Editing a nanobody against a Naegleria translocase subunit

The target is a mitochondrial import inner membrane translocase subunit from Naegleria, possibly a single domain of it: MSQQEQMIQRQKAVEKNLEMTFRFDMIDVCFEKCMKGYFKAVELSGSDKECLLNCAKNYTQSFDIATEILTQRYKKELTGSAAK

The starting nanobody, numbered sequentially like the target, is: QVQLQESGGGLVAAGGSLRLSCAASGNNSIIYEMGWYRQAPGKERELVASITISGKTNYADSVKGRFTISRDNAKNTVYLAMASLKPEDTAVYYCAADAFSLSPSSSSDYSVDTYWGQGTQVTVSS

Here is the predicted structure of the unmutated complex.
């Protein structure tokens, strides 16, 4: 395996790890929000499922919005102001 | 989808020990919490113990100090070590898991549900 192929494999592994970290963090946040501070029962009610799914949707949307804002800010800092 | 396979039940004398195992299988799912419920004849199913992926545990008061739940995240397997068993512990023990699964049609759509095993009989003779 070439050095370039090794670098591509490492980058893909990093991206996969970041994706898994995002999903774990979202699930952890949503369980804390929708369930009492710790889980007293494994079985989920219909209202538990609704809360968890709404939380996952909102968390993902918020992450996408924040990412877009930070990306535009970074591009602006790199390209947008010779006066600064 | 998540499938659960229980093992380790059986007949044991009072004061004895058993270890239950439950292996979870399934692709595209994050199994956040796993646990054990039990149901004795004529009684309602009750939570025995649960453990989250980060290791947070919860126990029914009736089993604290006698039962220990543990989890191997690499194998997606939960264990229930039962010690100092009493006839009152006689029940069918069910493995349960809460999982978030990605929709096959979208990588950003989730479903969430509780999955159950078939149950394993534990009988404690007096």

All structures here are computed rather than measured, as is every verdict on whether an edit strengthens, weakens or maintains binding.

Step 1. The nanobody receives M34→L in CDR1 with I53→V and N58→I in CDR2, and predicted affinity decreases. In the parent, the best design so far, M34 grazes target V42, I53 rests on target F24, and N58 touches target Y38 and hydrogen-bonds to the F39 backbone. Isoleucine cannot make that side-chain bond, but the variant has no reliable pose, so the cause remains uncertain. The parent stays.

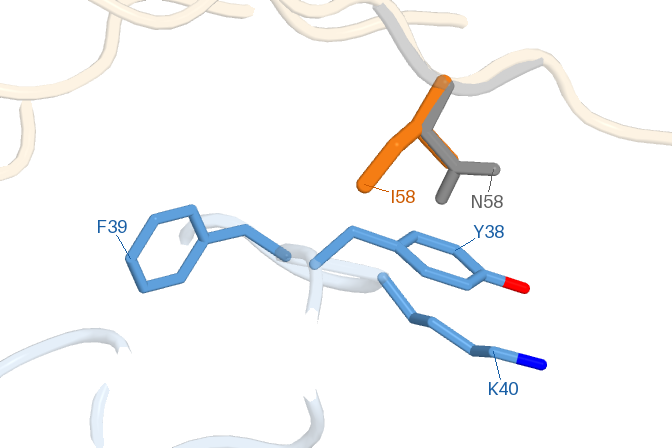
N58→I overlaid on the parent's pose near target Y38, F39 and K40, with the old side chain gray, the new one orange and target residues blue. Dashes in these pictures mark polar contacts in a single prediction; some don't hold up in repeat predictions, and the text doesn't count them.

Step 2. Combining E33→Y in CDR1 with D98→I and L102→F in CDR3 is computed to be favorable. Y33 keeps target F39 and V42 as partners, I98 adds target F31 to V42 and L44, and F102 stays against target R23. Removing carboxylates from a hydrophobic patch plausibly outweighs binder Y32's lost hydrogen bond to target D28, though no edit is isolated. This becomes the parent.

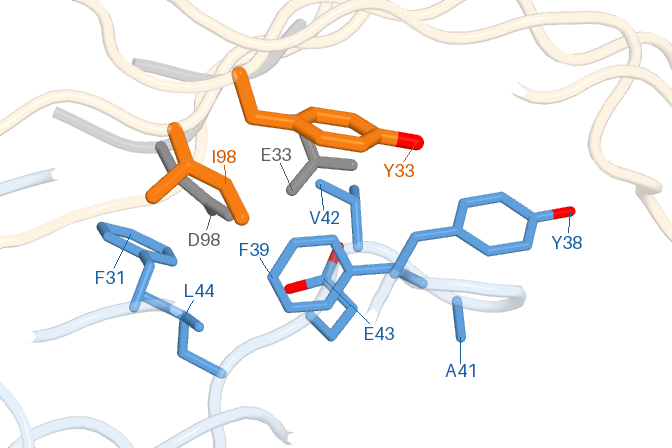
D98→I and E33→Y with target F31, Y38, F39, V42 and L44.

Step 3. With I98→W, F102→Y and Y110→F, all in CDR3, predicted affinity decreases. The bulky W98 reaches target M35 and Y38 but gives up V42. Y102 loses its hold on target R23, and F110 retains target A56 without M26. The lost packing may outweigh the gains, and the edits are dropped.

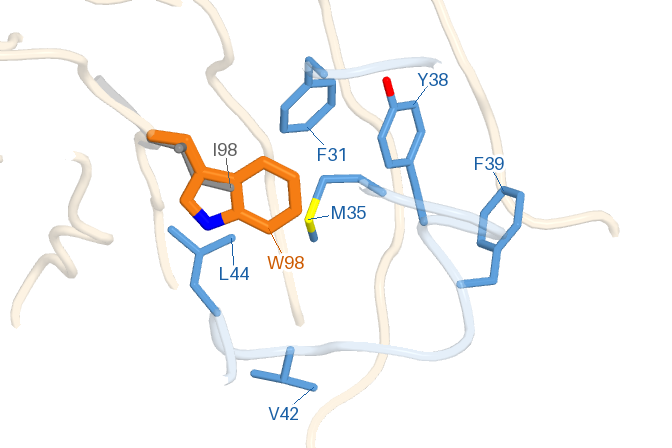
I98→W among target F31, M35, Y38, F39, V42 and L44.

Step 4. The set Y33→E, S50→L and Y110→R is computed to be unfavorable, so the parent stands. L50 in CDR2 finds target K40 and A41, and R110 adds a hydrogen bond to target T60. E33, however, only brushes target F39 and V42, where tyrosine packed. Returning a charge to this nonpolar surface may cost more than the new contacts repay.

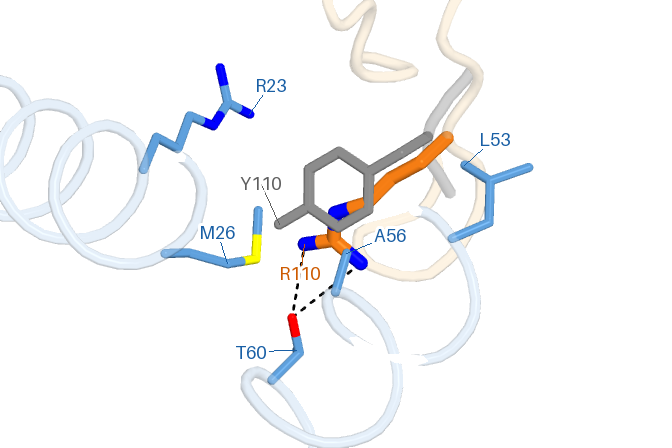
Y110→R near target M26, A56 and T60.

Step 5. After F102→D, Y110→F and V112→D, predicted affinity decreases sharply and the parent is kept. No dependable pose emerges. In the parent, F102 lies on target R23, Y110 on target M26 and A56, and V112 on target L44, K49, L52 and L53. Burying aspartate among those leucines would be costly, which is one possible explanation.

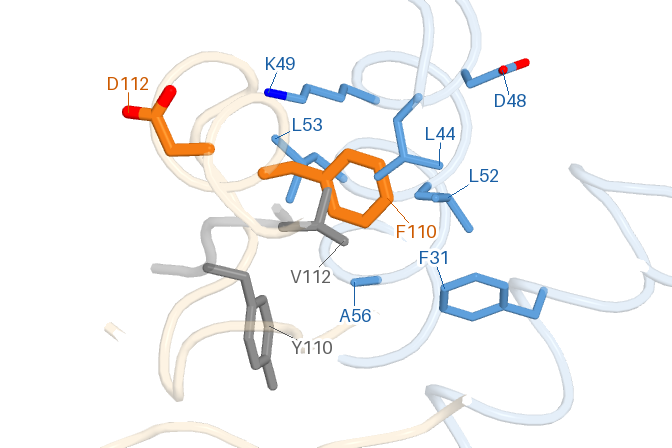
Y110→F and V112→D overlaid on the parent's pose, near target L44, K49, L52, L53 and A56.

Step 6. The single CDR3 edit T114→M is computed to be favorable and is carried forward. Threonine touches target V42 and hydrogen-bonds to its backbone, whereas methionine spreads across target F39, V42, E43 and L44. A long, flexible, nonpolar chain seems to fill this loop better. Other contacts shift too: binder Y33 and I98 leave V42, Y32 regains its bond to target D28, and framework Y37 bonds to the target's A41 backbone.

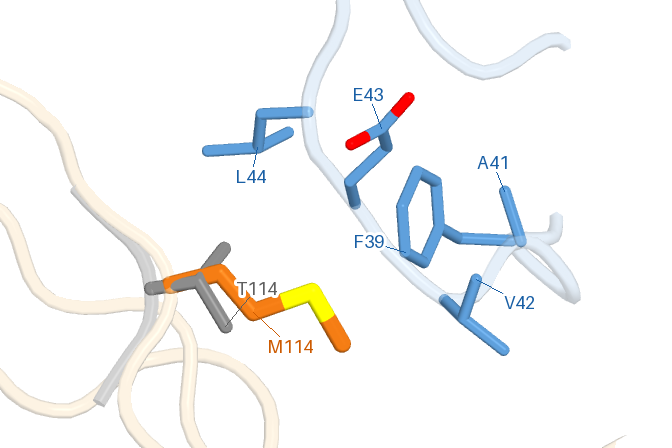
T114→M against target F39, V42, E43 and L44.

Step 7. Pairing I53→V with N58→V leaves predicted affinity about the same. V53 still meets target F24, while V58 keeps target Y38 and adds K40. These CDR2 positions appear to tolerate the pair without profiting from it, and the parent is retained.

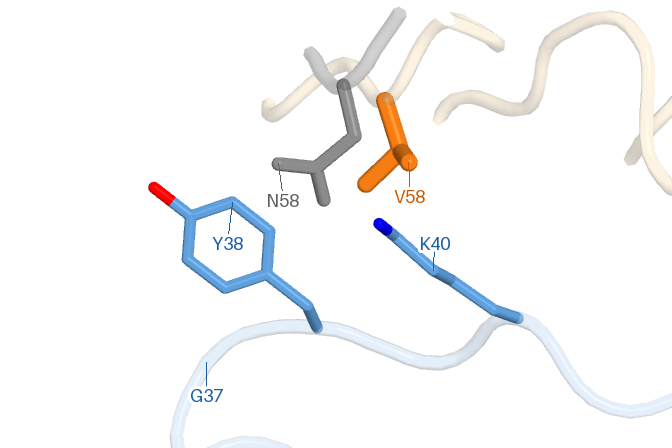
N58→V beside target G37, Y38 and K40.

Step 8. On its own, F102→E is computed to be strongly unfavorable and is discarded. In the current parent, phenylalanine covers target R23, M26 and I27. Glutamate forms a salt bridge with R23 but gives up that packing. Arginine has a greasy stem as well as a charged tip, and covering the stem and its neighbors apparently matters more than pairing the charge.

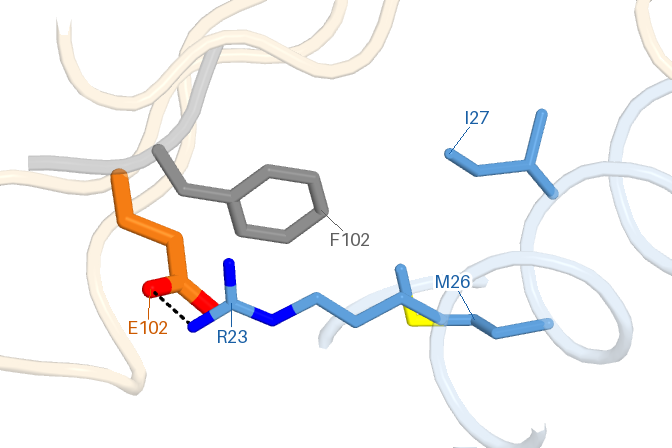
F102→E with target R23, M26 and I27.

Step 9. Predicted affinity decreases when I30→V in CDR1 accompanies F102→Y. The shorter V30 holds target R23 and I27 but no longer reaches F24. Y102 keeps only target R23, perhaps because its hydroxyl is poorly accommodated near M26 and I27. Either loss of helix packing could be responsible, and neither edit is kept.

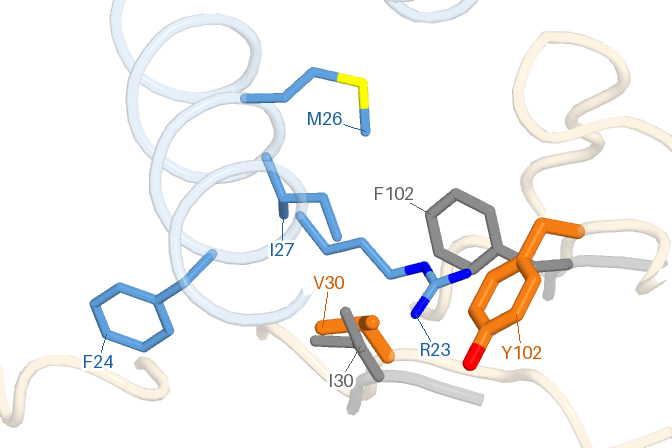
I30→V and F102→Y along target R23, F24, M26 and I27.

Step 10. Together, K56→T in CDR2 and F100→I in CDR3 bring a large decrease in predicted affinity. Threonine forfeits lysine's salt bridge to target E32 and its hydrogen bond to the G37 backbone. I100 merely skims target A56, where phenylalanine sat against I27 and L52. Binder Y32 also loses target D28. Both replacements look too short, though their effects cannot be separated. The parent remains.

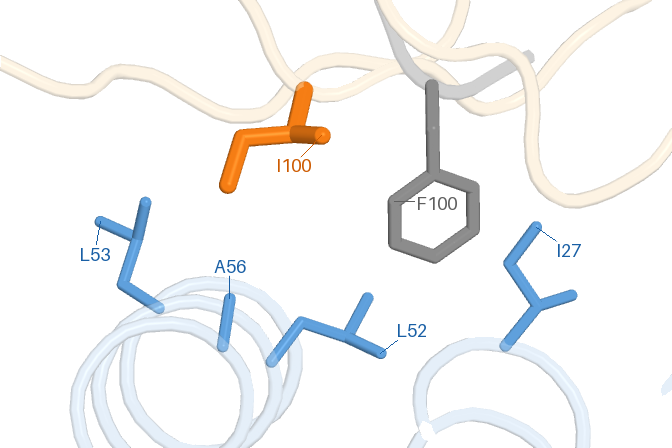
F100→I near target I27, L52, L53 and A56.

Step 11. The CDR3 pair F100→M and V112→I is computed to be unfavorable and is set aside. I112 has the same target partners as valine: K49, L52 and L53. M100 keeps target I27 but loses L52, and binder F102 slips off I27. This suggests that a ring spans the space between I27 and L52 better, although the larger I112 could contribute to the decline.

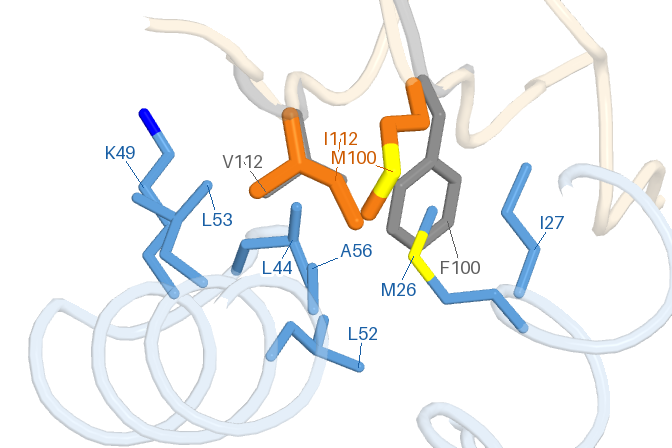
V112→I and F100→M with target I27, K49, L52 and L53.

Step 12. Making Y33→P and S108→V decreases predicted affinity, leaving the parent in place. Position 108 in CDR3 makes no lasting target contact with either side chain. P33 touches target I27, F31 and F39 but lacks tyrosine's bond to the F39 backbone. Binder F102 loses target I27 and M114 loses target L44, so replacing the aromatic ring with proline may disturb the wider fit.

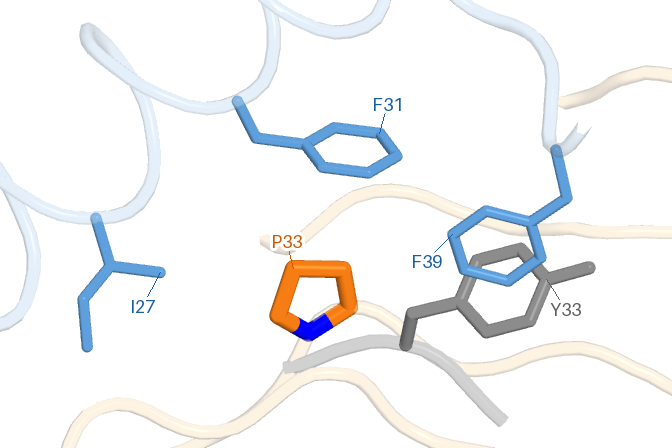
Y33→P beside target I27, F31 and F39.

Step 13. The combination Y32→I, S50→G and D113→N is computed to be unfavorable and is not adopted. I32 keeps target I27 and F31 and gains L52, but cannot hydrogen-bond to D28. G50 loses a faint contact with target F39. In CDR3, N113 reduces the salt bridge with target K49 to a hydrogen bond. Weaker polar anchoring is a plausible cause, alongside binder F100 leaving target I27.

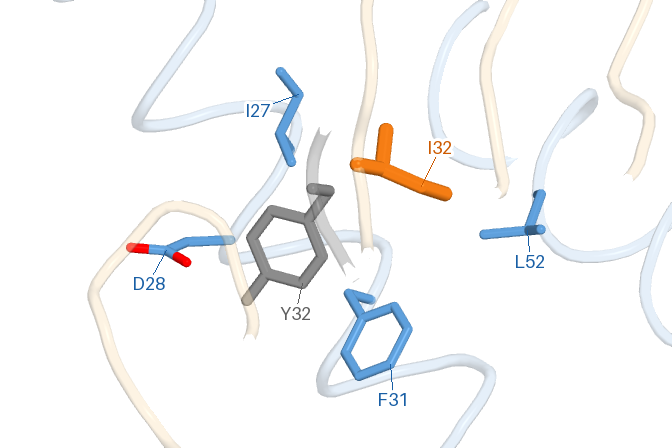
Y32→I among target I27, D28, F31 and L52.

Step 14. For Y32→D, N58→Y and V112→N, predicted affinity again decreases. D32 loses the bond to target D28 and brings a like charge into its vicinity. Y58 touches target Y38 just as asparagine does. N112 keeps target L52 but lets go of K49 and L53, consistent with a polar group suiting that surface poorly. The parent is unchanged.

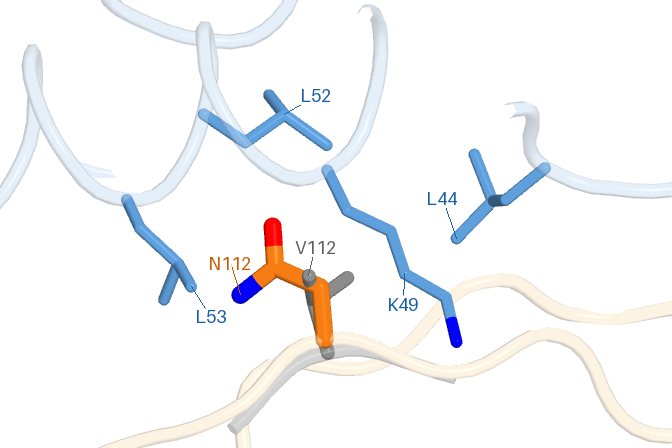
V112→N near target L44, K49, L52 and L53.

Step 15. Y33→F alone is computed to be roughly neutral, and the parent keeps its tyrosine. Phenylalanine preserves the packing on target F31 and F39 while dropping the hydrogen bond to the F39 backbone. The ring therefore seems to supply most of this position's value, with little owed to the hydroxyl.

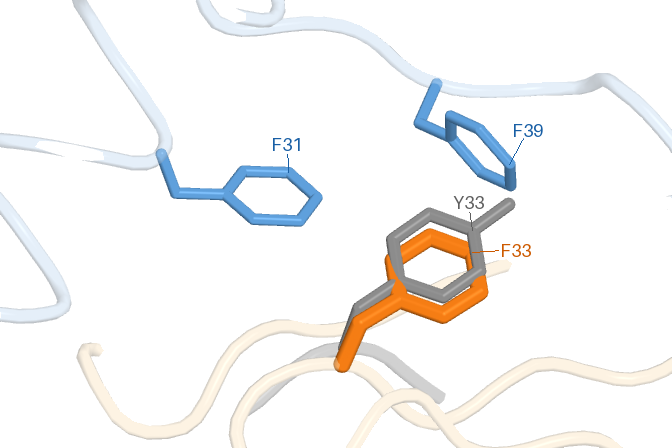
Y33→F against target F31 and F39.

Step 16. With F102→Q, predicted affinity decreases and the parent holds. Glutamine hydrogen-bonds to target R23 but abandons the packing on R23, M26 and I27. As with glutamate, a polar link appears unable to replace the ring's coverage of this helix.

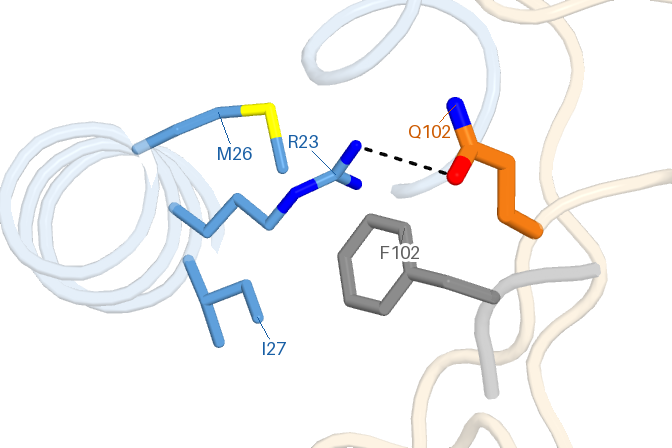
F102→Q with target R23, M26 and I27.

Step 17. The pair I53→S and Y110→F is computed to be favorable and is kept. S53 only grazes target F24. F110 gives up target M26 and the hydrogen bond to T60, retaining A56 and settling against L52 and L53. Binder I30 gains target M20, and the V112 backbone bonds to target K49. Losing the hydroxyl may let the ring sit among the leucines, but neither edit is tested alone. The earlier setbacks involving Y110→F both included other edits at position 102 and elsewhere.

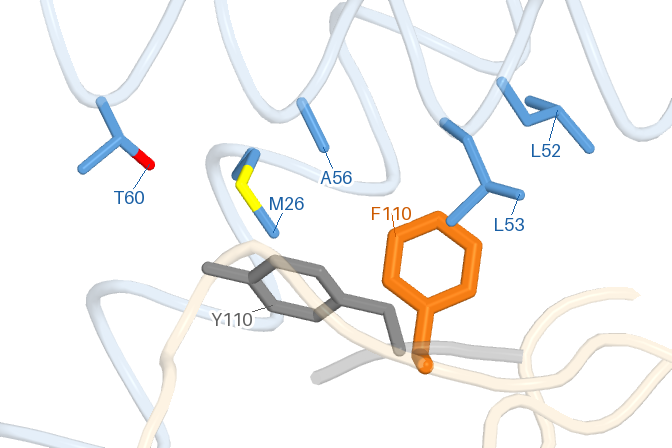
Y110→F near target M26, L52, L53, A56 and T60.

The best design comes from step 17 and carries E33→Y, I53→S, D98→I, L102→F, Y110→F and T114→M. Its modelled interface is confident, and its predicted affinity is far above that of the start.

Final sequence: QVQLQESGGGLVAAGGSLRLSCAASGNNSIIYYMGWYRQAPGKERELVASITSSGKTNYADSVKGRFTISRDNAKNTVYLAMASLKPEDTAVYYCAAIAFSFSPSSSSDFSVDMYWGQGTQVTVSS

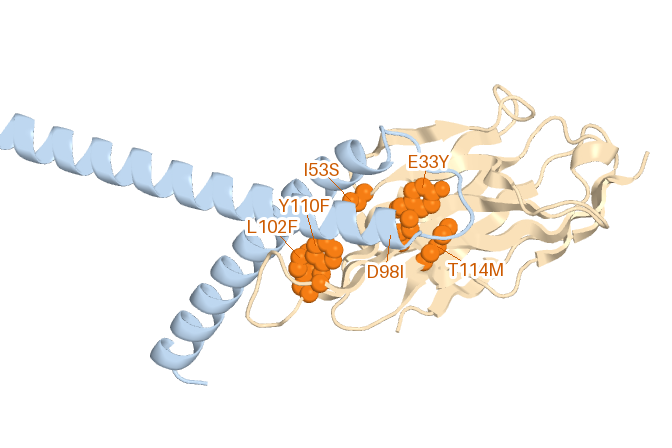
The final complex, with the target pale blue, the binder pale orange and side chains that differ from the start as orange spheres.

For this target, the predictions favor broad hydrophobic coverage. Around target F31, F39 and the V42–L44 loop, they favor an aromatic ring at binder position 33, isoleucine at 98 and methionine at 114. Along the helix bearing target R23, M26 and I27, they favor phenylalanine at binder 102, supported by I30 and by F100, which spans to target L52. Binder F110 and V112 provide nonpolar cover around target L52 and L53.

The favored designs also retain polar links from binder Y32 to target D28, binder K56 to target E32, and binder D113 to target K49, though these positions were only edited alongside others. Binder positions 53 and 58 seem more permissive. The predictions argue against charged or polar replacements at 102 and 112, shorter side chains at 56 and 100, and trading hydrophobic packing for a new hydrogen bond or salt bridge.